Fitting a minibinder to an ABC transporter domain-containing protein

This site on an ABC transporter domain-containing protein mixes greasy side chains, charges of both signs and exposed loop backbone. A binder must cover nonpolar surface while finding partners for the polar groups it takes out of water. Here a helical minibinder of 90 residues faces that problem. All structures and effects on binding come from computation rather than experiment.

Target sequence: MIKISEVYKTYNEGQVSEVKALNGINLNIAEGDYTVIVGSNGSGKSTLLNIIAGSVLPTSGTIMLDNENITKLPDHQRSKWLARVFQNPLSGTASGLSIIDNFRLAAIRTQPKGLKIGISDHFAQQVKDKIATLGLGLEDKINQQMGTLSGGQRQALTLLMSVMDSCKVILLDEPTAALDPRSANIVMQTADKIVKEFNLTAILITHNLKDAYTYGNRLIQMGEGQLMRDLNTAEKEKLQQNQLFEWFS

Starting binder sequence: QFSAIEKFYYELEKDDEYRPVQQLAVLIRAYIDDRRFIRDDDDEDEDERREDRRLFQRIRQELIKNLRIVIKTHPDFRHDARELLNEILN

Predicted starting complex, target first:
Amino acid sequence: MIKISEVYKTYNEGQVSEVKALNGINLNIAEGDYTVIVGSNGSGKSTLLNIIAGSVLPTSGTIMLDNENITKLPDHQRSKWLARVFQNPLSGTASGLSIIDNFRLAAIRTQPKGLKIGISDHFAQQVKDKIATLGLGLEDKINQQMGTLSGGQRQALTLLMSVMDSCKVILLDEPTAALDPRSANIVMQTADKIVKEFNLTAILITHNLKDAYTYGNRLIQMGEGQLMRDLNTAEKEKLQQNQLFEWFS
Amino acid sequence: QFSAIEKFYYELEKDDEYRPVQQLAVLIRAYIDDRRFIRDDDDEDEDERREDRRLFQRIRQELIKNLRIVIKTHPDFRHDARELLNEILN
């Protein structure tokens, strides 16, 4: 699905403020993998996600998606395959538009088709039905402005929006970091449900080691711009939670 | 070939992933998509055409609002944001 080969990223190259954020990343993510990436601040995990998403280009190396070289494609062109959920719940949504209008925008993400695709009463009912699965009572508030919602409500809706159009890969960039524990649990459970339901390839970046232990079938530790550990499904199933905490001691 | 609107979208993506600039990118994309297709869809019924025009107006108004915020708060984008705002208003 995703093949990352010899990826380096250096900021401010040749200057005193030079930062080598990625130092030779080689990583293959198989279709259907739910990969969780952990690491301290400065480990390079956010830079790696940004490079996969196309918001940052690598200094050198290549990124392949299903045998297509996407290394130099900007993020809006990668949206054909990728959906991204940001740490800030306001990112990627129009806060001044209603919930239903945001879902209409999400439905046209992969190509321009005009705004009419989401106007029918059948579309509105499909959106209400999807929202009802969250158990948050939002299905009766689809005309409410997105900006009036709590961060947890926005993140849960953003997850549902990510699958309104075709999606092969979902990128979860610390999706619960700004949330209270109850909202964080709802968001993580929603993410797990949609990854399974749509057979998505998923990448989760998190500092929450309990979530890193609980979710996903592959676990990667990054440090100093490199992959330090890479546990497949069998290795992760054998991992005890206290062993995971020891990685950071 | 990218339009001036799409080129401006690229410049916005370099700034910050969740400030008003990020919301503007979503609105610009929606405005471009709607502008390209409204006139060429004659096989819609009247209720669908009316609802499409209403949705377009909501998107246009929100886009105008956010462009004015960018003009005030993002000097690097001020010229391009004003140019787009003038195009939308005319």

Each mutant is made from, and compared with, the best design so far, called the incumbent. Changed residues always belong to the binder.

The first mutant combines Ala30 to Val in helix 2 with Leu55 to Met in helix 3. Ala30 rests against target Leu105, and Leu55 against target Asp101, Arg104 and Leu115. Is this pair affinity-enhancing, affinity-reducing or neutral?

Prediction: Affinity-reducing, so the starting design stays. No reliable bound structure emerges. The fit may be sensitive to side-chain shape, but neither change can be blamed alone.

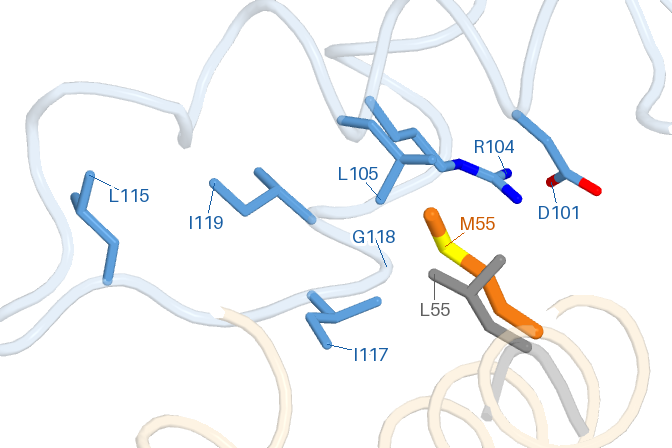
Leu55 to Met, with the old side chain gray, the new one orange, and target residues including Asp101, Arg104 and Leu115 blue. Only one of the repeated predictions is pictured each time, with dashes for its possible hydrogen bonds; some don't hold up in repeat predictions, and the text doesn't count them.

Loop residue Glu17 has no steady target contact, while Glu62 in helix 3 lies against target Gly96 and Leu97 and hydrogen-bonds to the Gly96 backbone. Does a mutant with Glu17 to Met and Glu62 to Lys bind less well than the incumbent?

Prediction: Yes, less well. Its placement on the target is uncertain, so contacts cannot explain the loss.

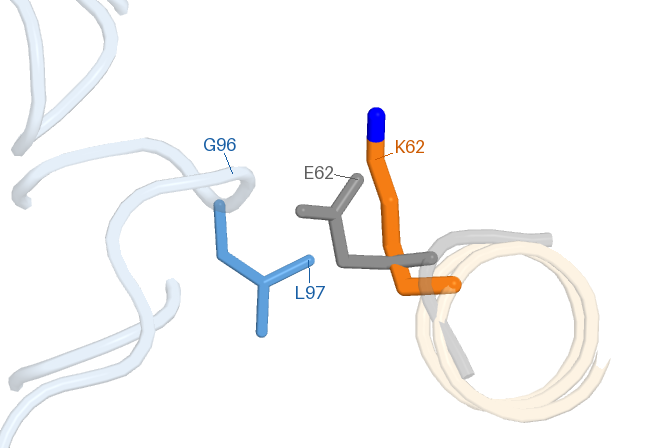
Glu62 to Lys beside target Gly96 and Leu97.

Ala30 to Ser and Leu55 to Lys alter the alanine touching target Leu105 and the leucine touching target Asp101, Arg104 and Leu115. Is their effect on affinity positive, negative or null?

Prediction: Negative. There is no trustworthy pose to inspect. Since both a nonpolar and a polar pair of replacements fare worse, at least one of these positions may prefer its original shape.

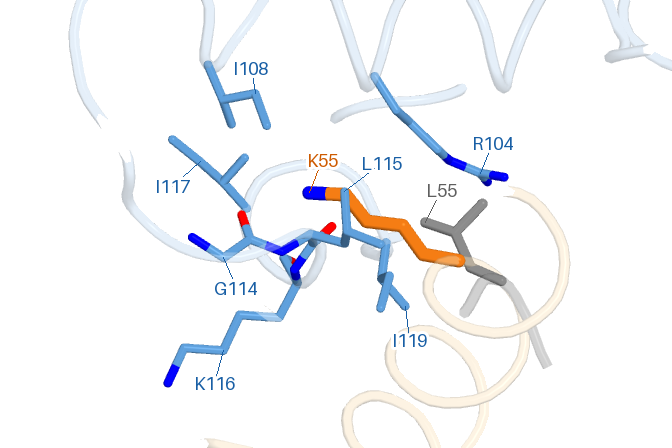
Leu55 to Lys, laid onto the incumbent's pose near target Arg104, Ile108 and Leu115.

Tyr10 in helix 1 meets target Pro74 and His76, hydrogen-bonding to the histidine, while Arg29 in helix 2 has no consistent partner. After Tyr10 to Gln and Arg29 to Leu, how well does this binder bind?

Prediction: Probably less well than before. The modelled complex is too uncertain to show which change matters.

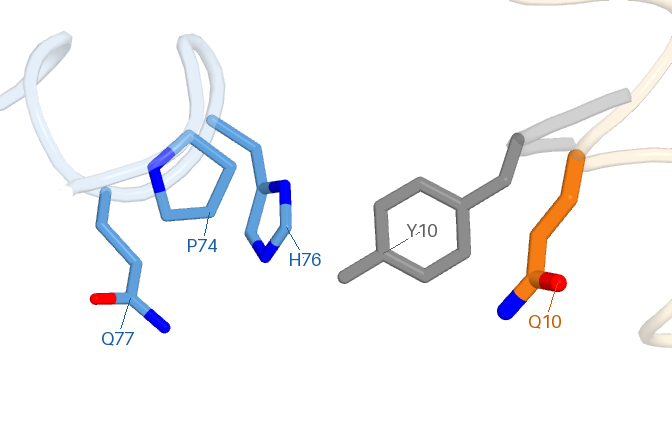
Tyr10 to Gln beside target Pro74, His76 and Gln77.

Tyr10 to Asn replaces the same ring at target Pro74 and His76, and Ile59 to Val shortens a helix 3 residue that grazes target Leu97, Leu105 and Leu115. Would you classify this mutant as affinity-enhancing, affinity-reducing or neutral?

Prediction: Neutral, and the incumbent stays. Asn10 makes no lasting contact, while Val59 settles against target Leu105. The binder shifts, drawing its Phe37 away from target Pro112 and its Asp52 from target Ile119. Gains and losses may cancel, and the tyrosine appears dispensable.

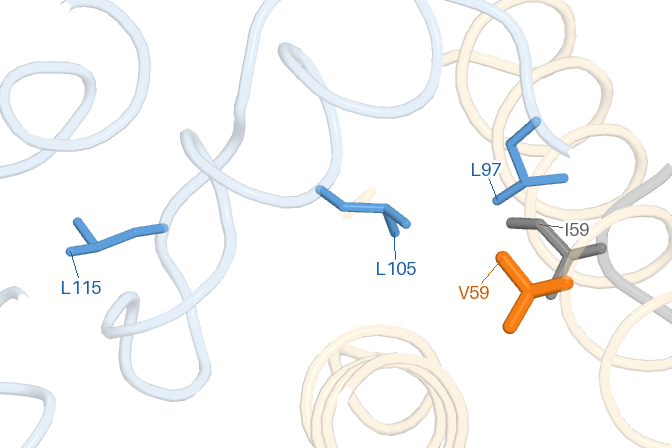
Ile59 to Val among target Leu97, Leu105 and Leu115.

Tyr10 to Lys again alters the residue facing target Pro74 and His76, now together with Asp41 to Tyr at a loop position lacking steady contact. Does this mutant bind less well than the incumbent?

Prediction: No, about as well, and it is not adopted. Its bound arrangement is unresolved, leaving the tie unexplained.

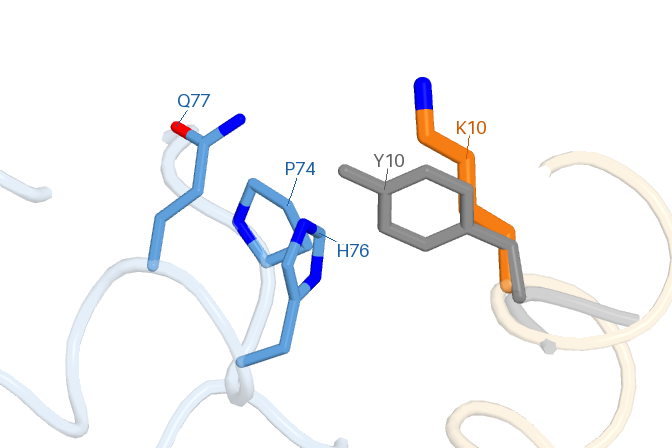
Tyr10 to Lys, superimposed on the incumbent's pose by target Pro74, His76 and Gln77.

Arg29 has no regular target partner, and Glu51 in helix 3 leans on target Ile119. Is the effect of Arg29 to Ile with Glu51 to Asp positive, negative or null for affinity?

Prediction: Negative. No dependable pose results. The shorter aspartate might fall short of target Ile119, or Arg29 might matter indirectly, since both mutants lacking it fare worse.

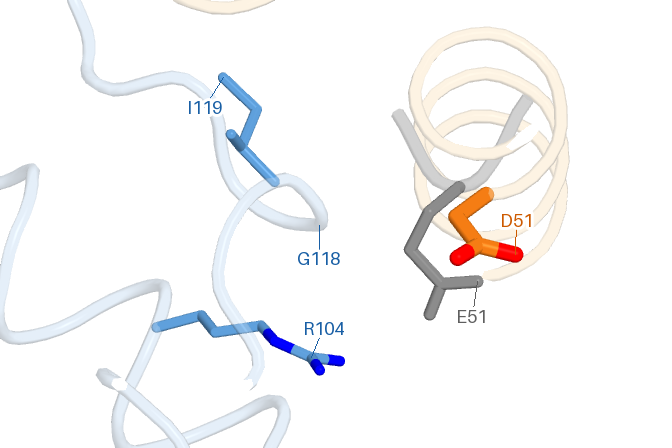
Glu51 to Asp near target Arg104, Gly118 and Ile119.

Glu17 makes no persistent contact, whereas Glu62 touches target Leu97 and hydrogen-bonds to the backbone of target Gly96. After Glu17 to Asp and Glu62 to Val, how well does the binder bind?

Prediction: Probably less well than before. The binder cannot be placed with confidence, and the two changes' contributions cannot be separated.

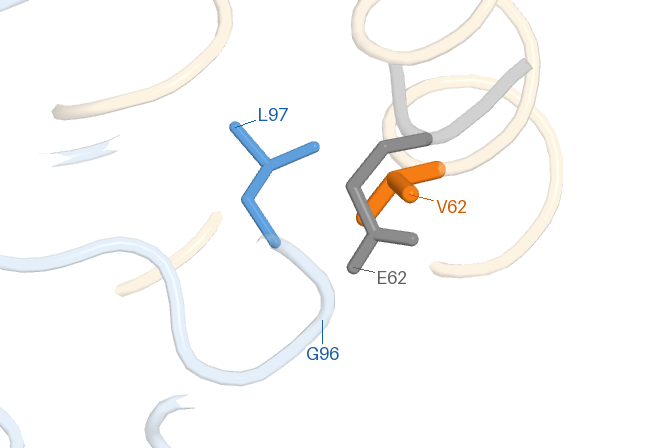
Glu62 to Val beside target Gly96 and Leu97.

Tyr10 to Trp enlarges the ring that meets target Pro74 and His76, while Arg29 to Val replaces a residue without steady contact. Is the mutant affinity-enhancing, affinity-reducing or neutral?

Prediction: Affinity-reducing, with no reliable pose. Leucine, isoleucine and valine at position 29 all accompany losses, which suggests a preference for arginine, though none is tested alone.

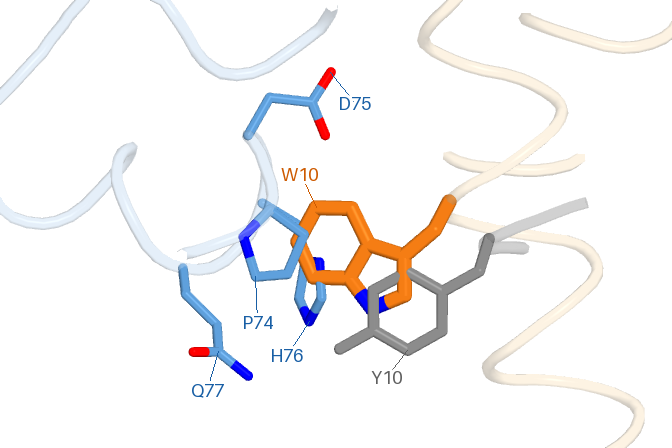
Tyr10 to Trp, laid onto the incumbent's pose near target Pro74, Asp75 and His76.

Tyr9 rests on target His76, Asp34 on target Leu115, and Glu62 on target Gly96 and Leu97, with its hydrogen bond to the Gly96 backbone. Does a mutant with Tyr9 to Arg, Asp34 to Val and Glu62 to Val bind less well than the incumbent?

Prediction: No, it binds far better and becomes the incumbent. Arg9 forms a salt bridge with target Asp75 and hydrogen-bonds to target His76. Val34 brushes target Leu105 and Ile108, and Val62 sits against target Gly96. The binder shifts, losing some packing by Leu27 and Phe37, while its Gln23 gains hydrogen bonds to the backbone of target Leu90, Thr93 and Ser95.

The charge pair and backbone bonds plausibly drive the gain, but no single change earns the credit. Glu62 to Val also appears in a losing mutant, so the accompanying changes matter.

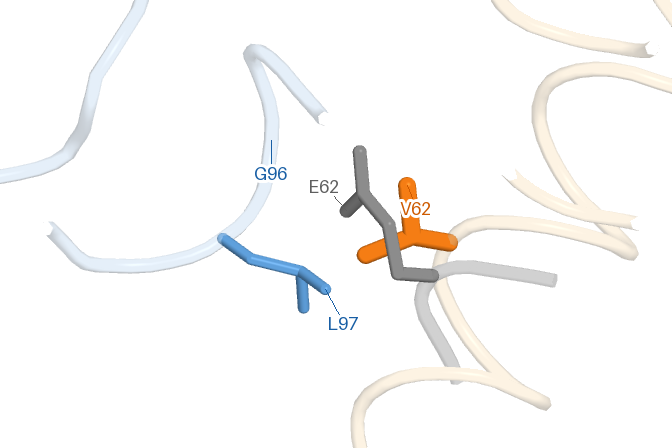
Glu62 to Val in the triple mutant, with target Gly96 and Leu97.

In this incumbent, Arg19 in helix 2 lies against target Leu90, and Glu48 in helix 3 against target Gly118. Is the effect of Arg19 to Leu with Glu48 to Gln on affinity positive, negative or null?

Prediction: Strongly negative, so both changes are dropped. No credible pose remains. Glu48's charge may suit a target region bearing lysine and arginine, but the leucine could also be responsible.

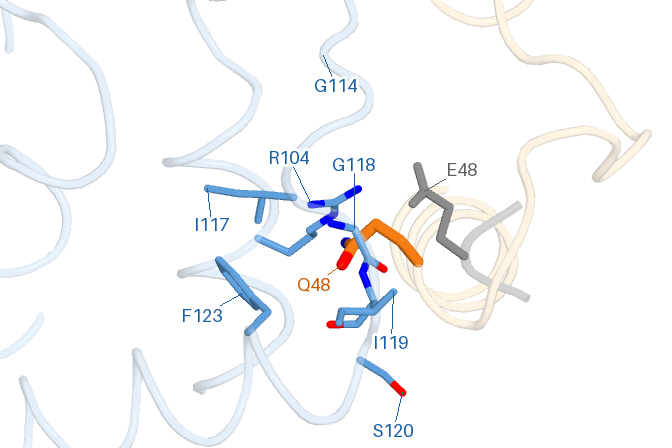
Glu48 to Gln, superimposed on the incumbent's pose near target Arg104, Ile117, Gly118 and Ile119.

Tyr10 now contacts target Pro74, and Arg19 still meets target Leu90. After Tyr10 to Gln and Arg19 to Glu, how well does the binder bind?

Prediction: Probably better than before, and both changes carry forward. Gln10 only skims target Pro74, Asp75 and His76, while Glu19 keeps the contact with target Leu90. These contacts do not explain the gain. Gln10 also occurs in an earlier loss, a warning against judging one change from a pair.

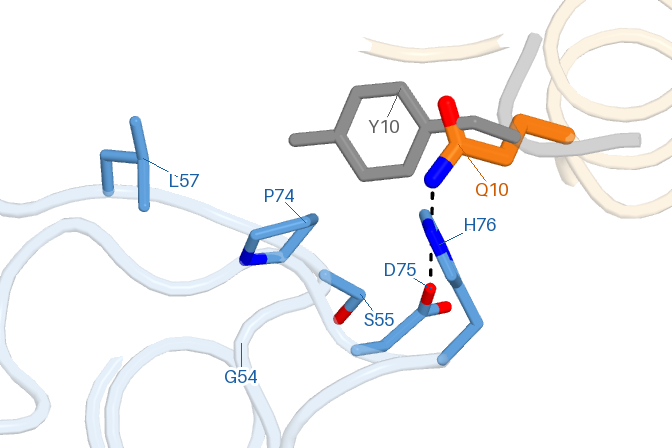
Tyr10 to Gln with target residues including Pro74, Asp75 and His76.

In helix 3, Asp52 now forms a salt bridge with target Arg104, and Ile59 lightly touches target Leu97 and Leu105. Would you classify Asp52 to Leu with Ile59 to Val as affinity-enhancing, affinity-reducing or neutral?

Prediction: Affinity-enhancing, giving a new incumbent. Leu52 nestles against target Ile117, while Val59's contacts remain marginal. Binder Val34 gains packing against target Ile108, Glu51 meets target Gly118, and Glu48 hydrogen-bonds to the backbone of target Ile119. Nonpolar packing and a closer fit to this loop may outweigh the lost salt bridge, although the leucine is not tested alone.

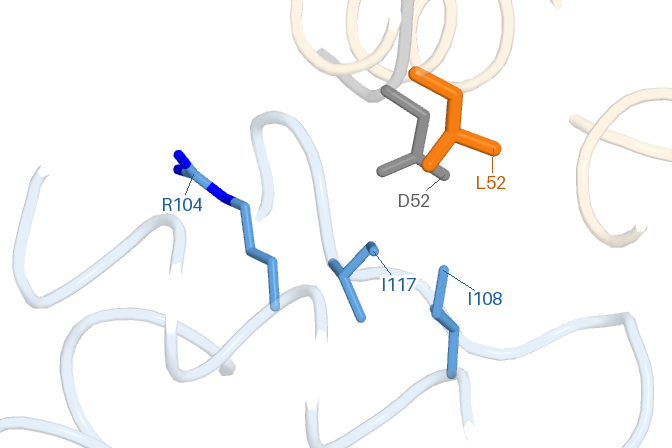
Asp52 to Leu among target Arg104, Ile108 and Ile117.

Gln1 has no stable contact, while Arg58 in helix 3 pairs with target Asp101 but sits near the like charge of target Arg104. Does a mutant with Gln1 to Ala and Arg58 to Leu bind less well than the incumbent?

Prediction: No, about as well, and the incumbent stays. Ala1 remains free, and Leu58 meets target Leu97. Binder Glu51 now pairs with target Arg104 while lying near target Asp101, so one mix of attraction and repulsion may replace another. Elsewhere, binder Phe2 gains packing, while Glu6 and Glu48 lose hydrogen bonding.

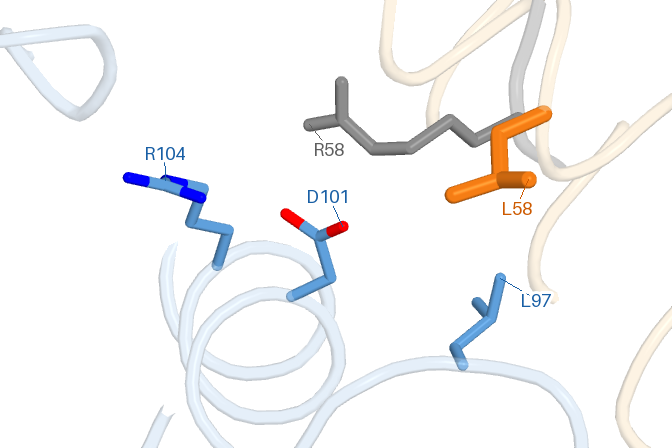
Arg58 to Leu beside target Leu97, Asp101 and Arg104.

In helix 2, Leu27 grazes target Ala94, and Phe37 lies against target Ile108 and Lys113. Is the effect of Leu27 to Lys with Phe37 to Tyr on affinity positive, negative or null?

Prediction: About null, so neither is kept. Lys27 rests on target Ala94. Tyr37 contacts target Ile108 and Gln111 and hydrogen-bonds to the backbone of target Leu115. The new contacts may only repay the cost of taking polar groups out of water.

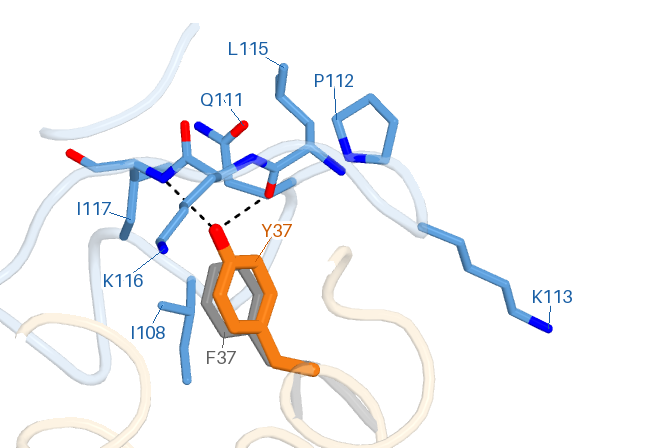
Phe37 to Tyr near target Ile108, Gln111, Lys113 and Leu115.

Arg9 pairs with target Asp75. Gln23 lies against target Ala94 and Ser95 and hydrogen-bonds to the backbone of target Leu90, Thr93 and Ser95, as well as the Ser95 side chain. After Arg9 to His and Gln23 to Thr, how well does the binder bind?

Prediction: Probably less well than before. His9 has no steady partner, Thr23 scarcely reaches target Ser95, and the binder shifts, separating its Glu6 from target His76. Both replacements seem too short to preserve the polar contacts, and histidine is also mostly uncharged.

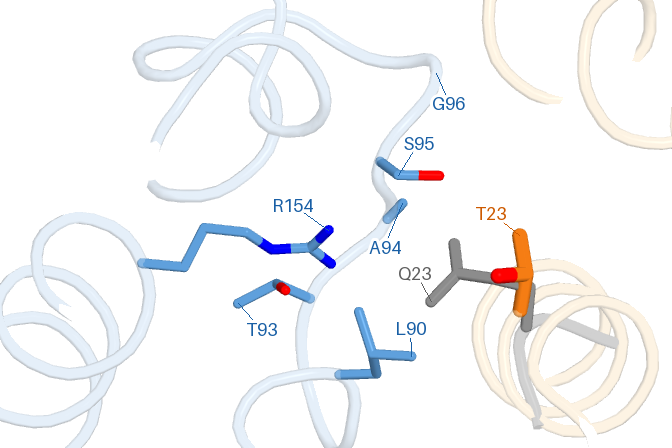
Gln23 to Thr beside target Leu90, Thr93, Ala94 and Ser95.

The best design overall carries Tyr9 to Arg, Tyr10 to Gln, Arg19 to Glu, Asp34 to Val, Asp52 to Leu, Ile59 to Val and Glu62 to Val. It is predicted to bind far better than the start, with a confidently modelled interface.

Final binder sequence: QFSAIEKFRQELEKDDEYEPVQQLAVLIRAYIDVRRFIRDDDDEDEDERRELRRLFQRVRQVLIKNLRIVIKTHPDFRHDARELLNEILN

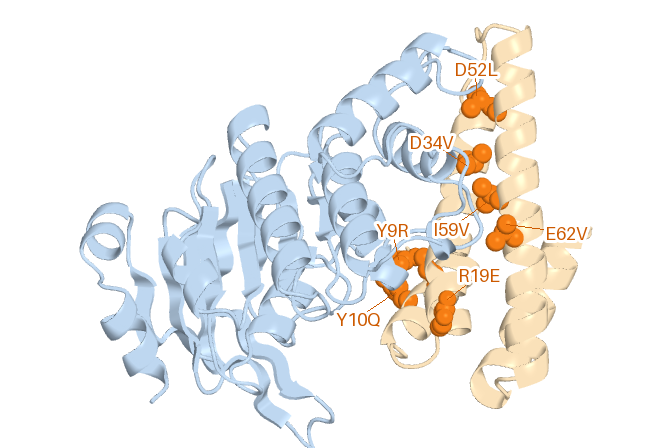
The whole final complex, with the target pale blue, the binder pale orange and side chains that differ from the start as orange spheres.

For this target, the predictions favor long polar side chains that reach specific partners: Arg9 for target Asp75, Gln23 for the target backbone between Leu90 and Ser95, and Glu48 for the target backbone from Ile117 to Ile119. They also favor nonpolar packing, with Ala30 on target Leu105, Val34 and Phe37 on target Ile108, Leu52 on target Ile117, Leu55 against target Asp101 and Arg104, and Val62 on target Gly96 and Leu97. Binder position 10 needs no aromatic ring, and Lys27, Tyr37 and Leu58 appear tolerated.

The predictions argue against shortening binder Arg9 and Gln23 together, replacing Ala30 and Leu55 together, putting aliphatic residues at position 29, or combining Leu19 with Gln48. Because every mutant carries several changes, these preferences are firmest for the combinations in which they appear.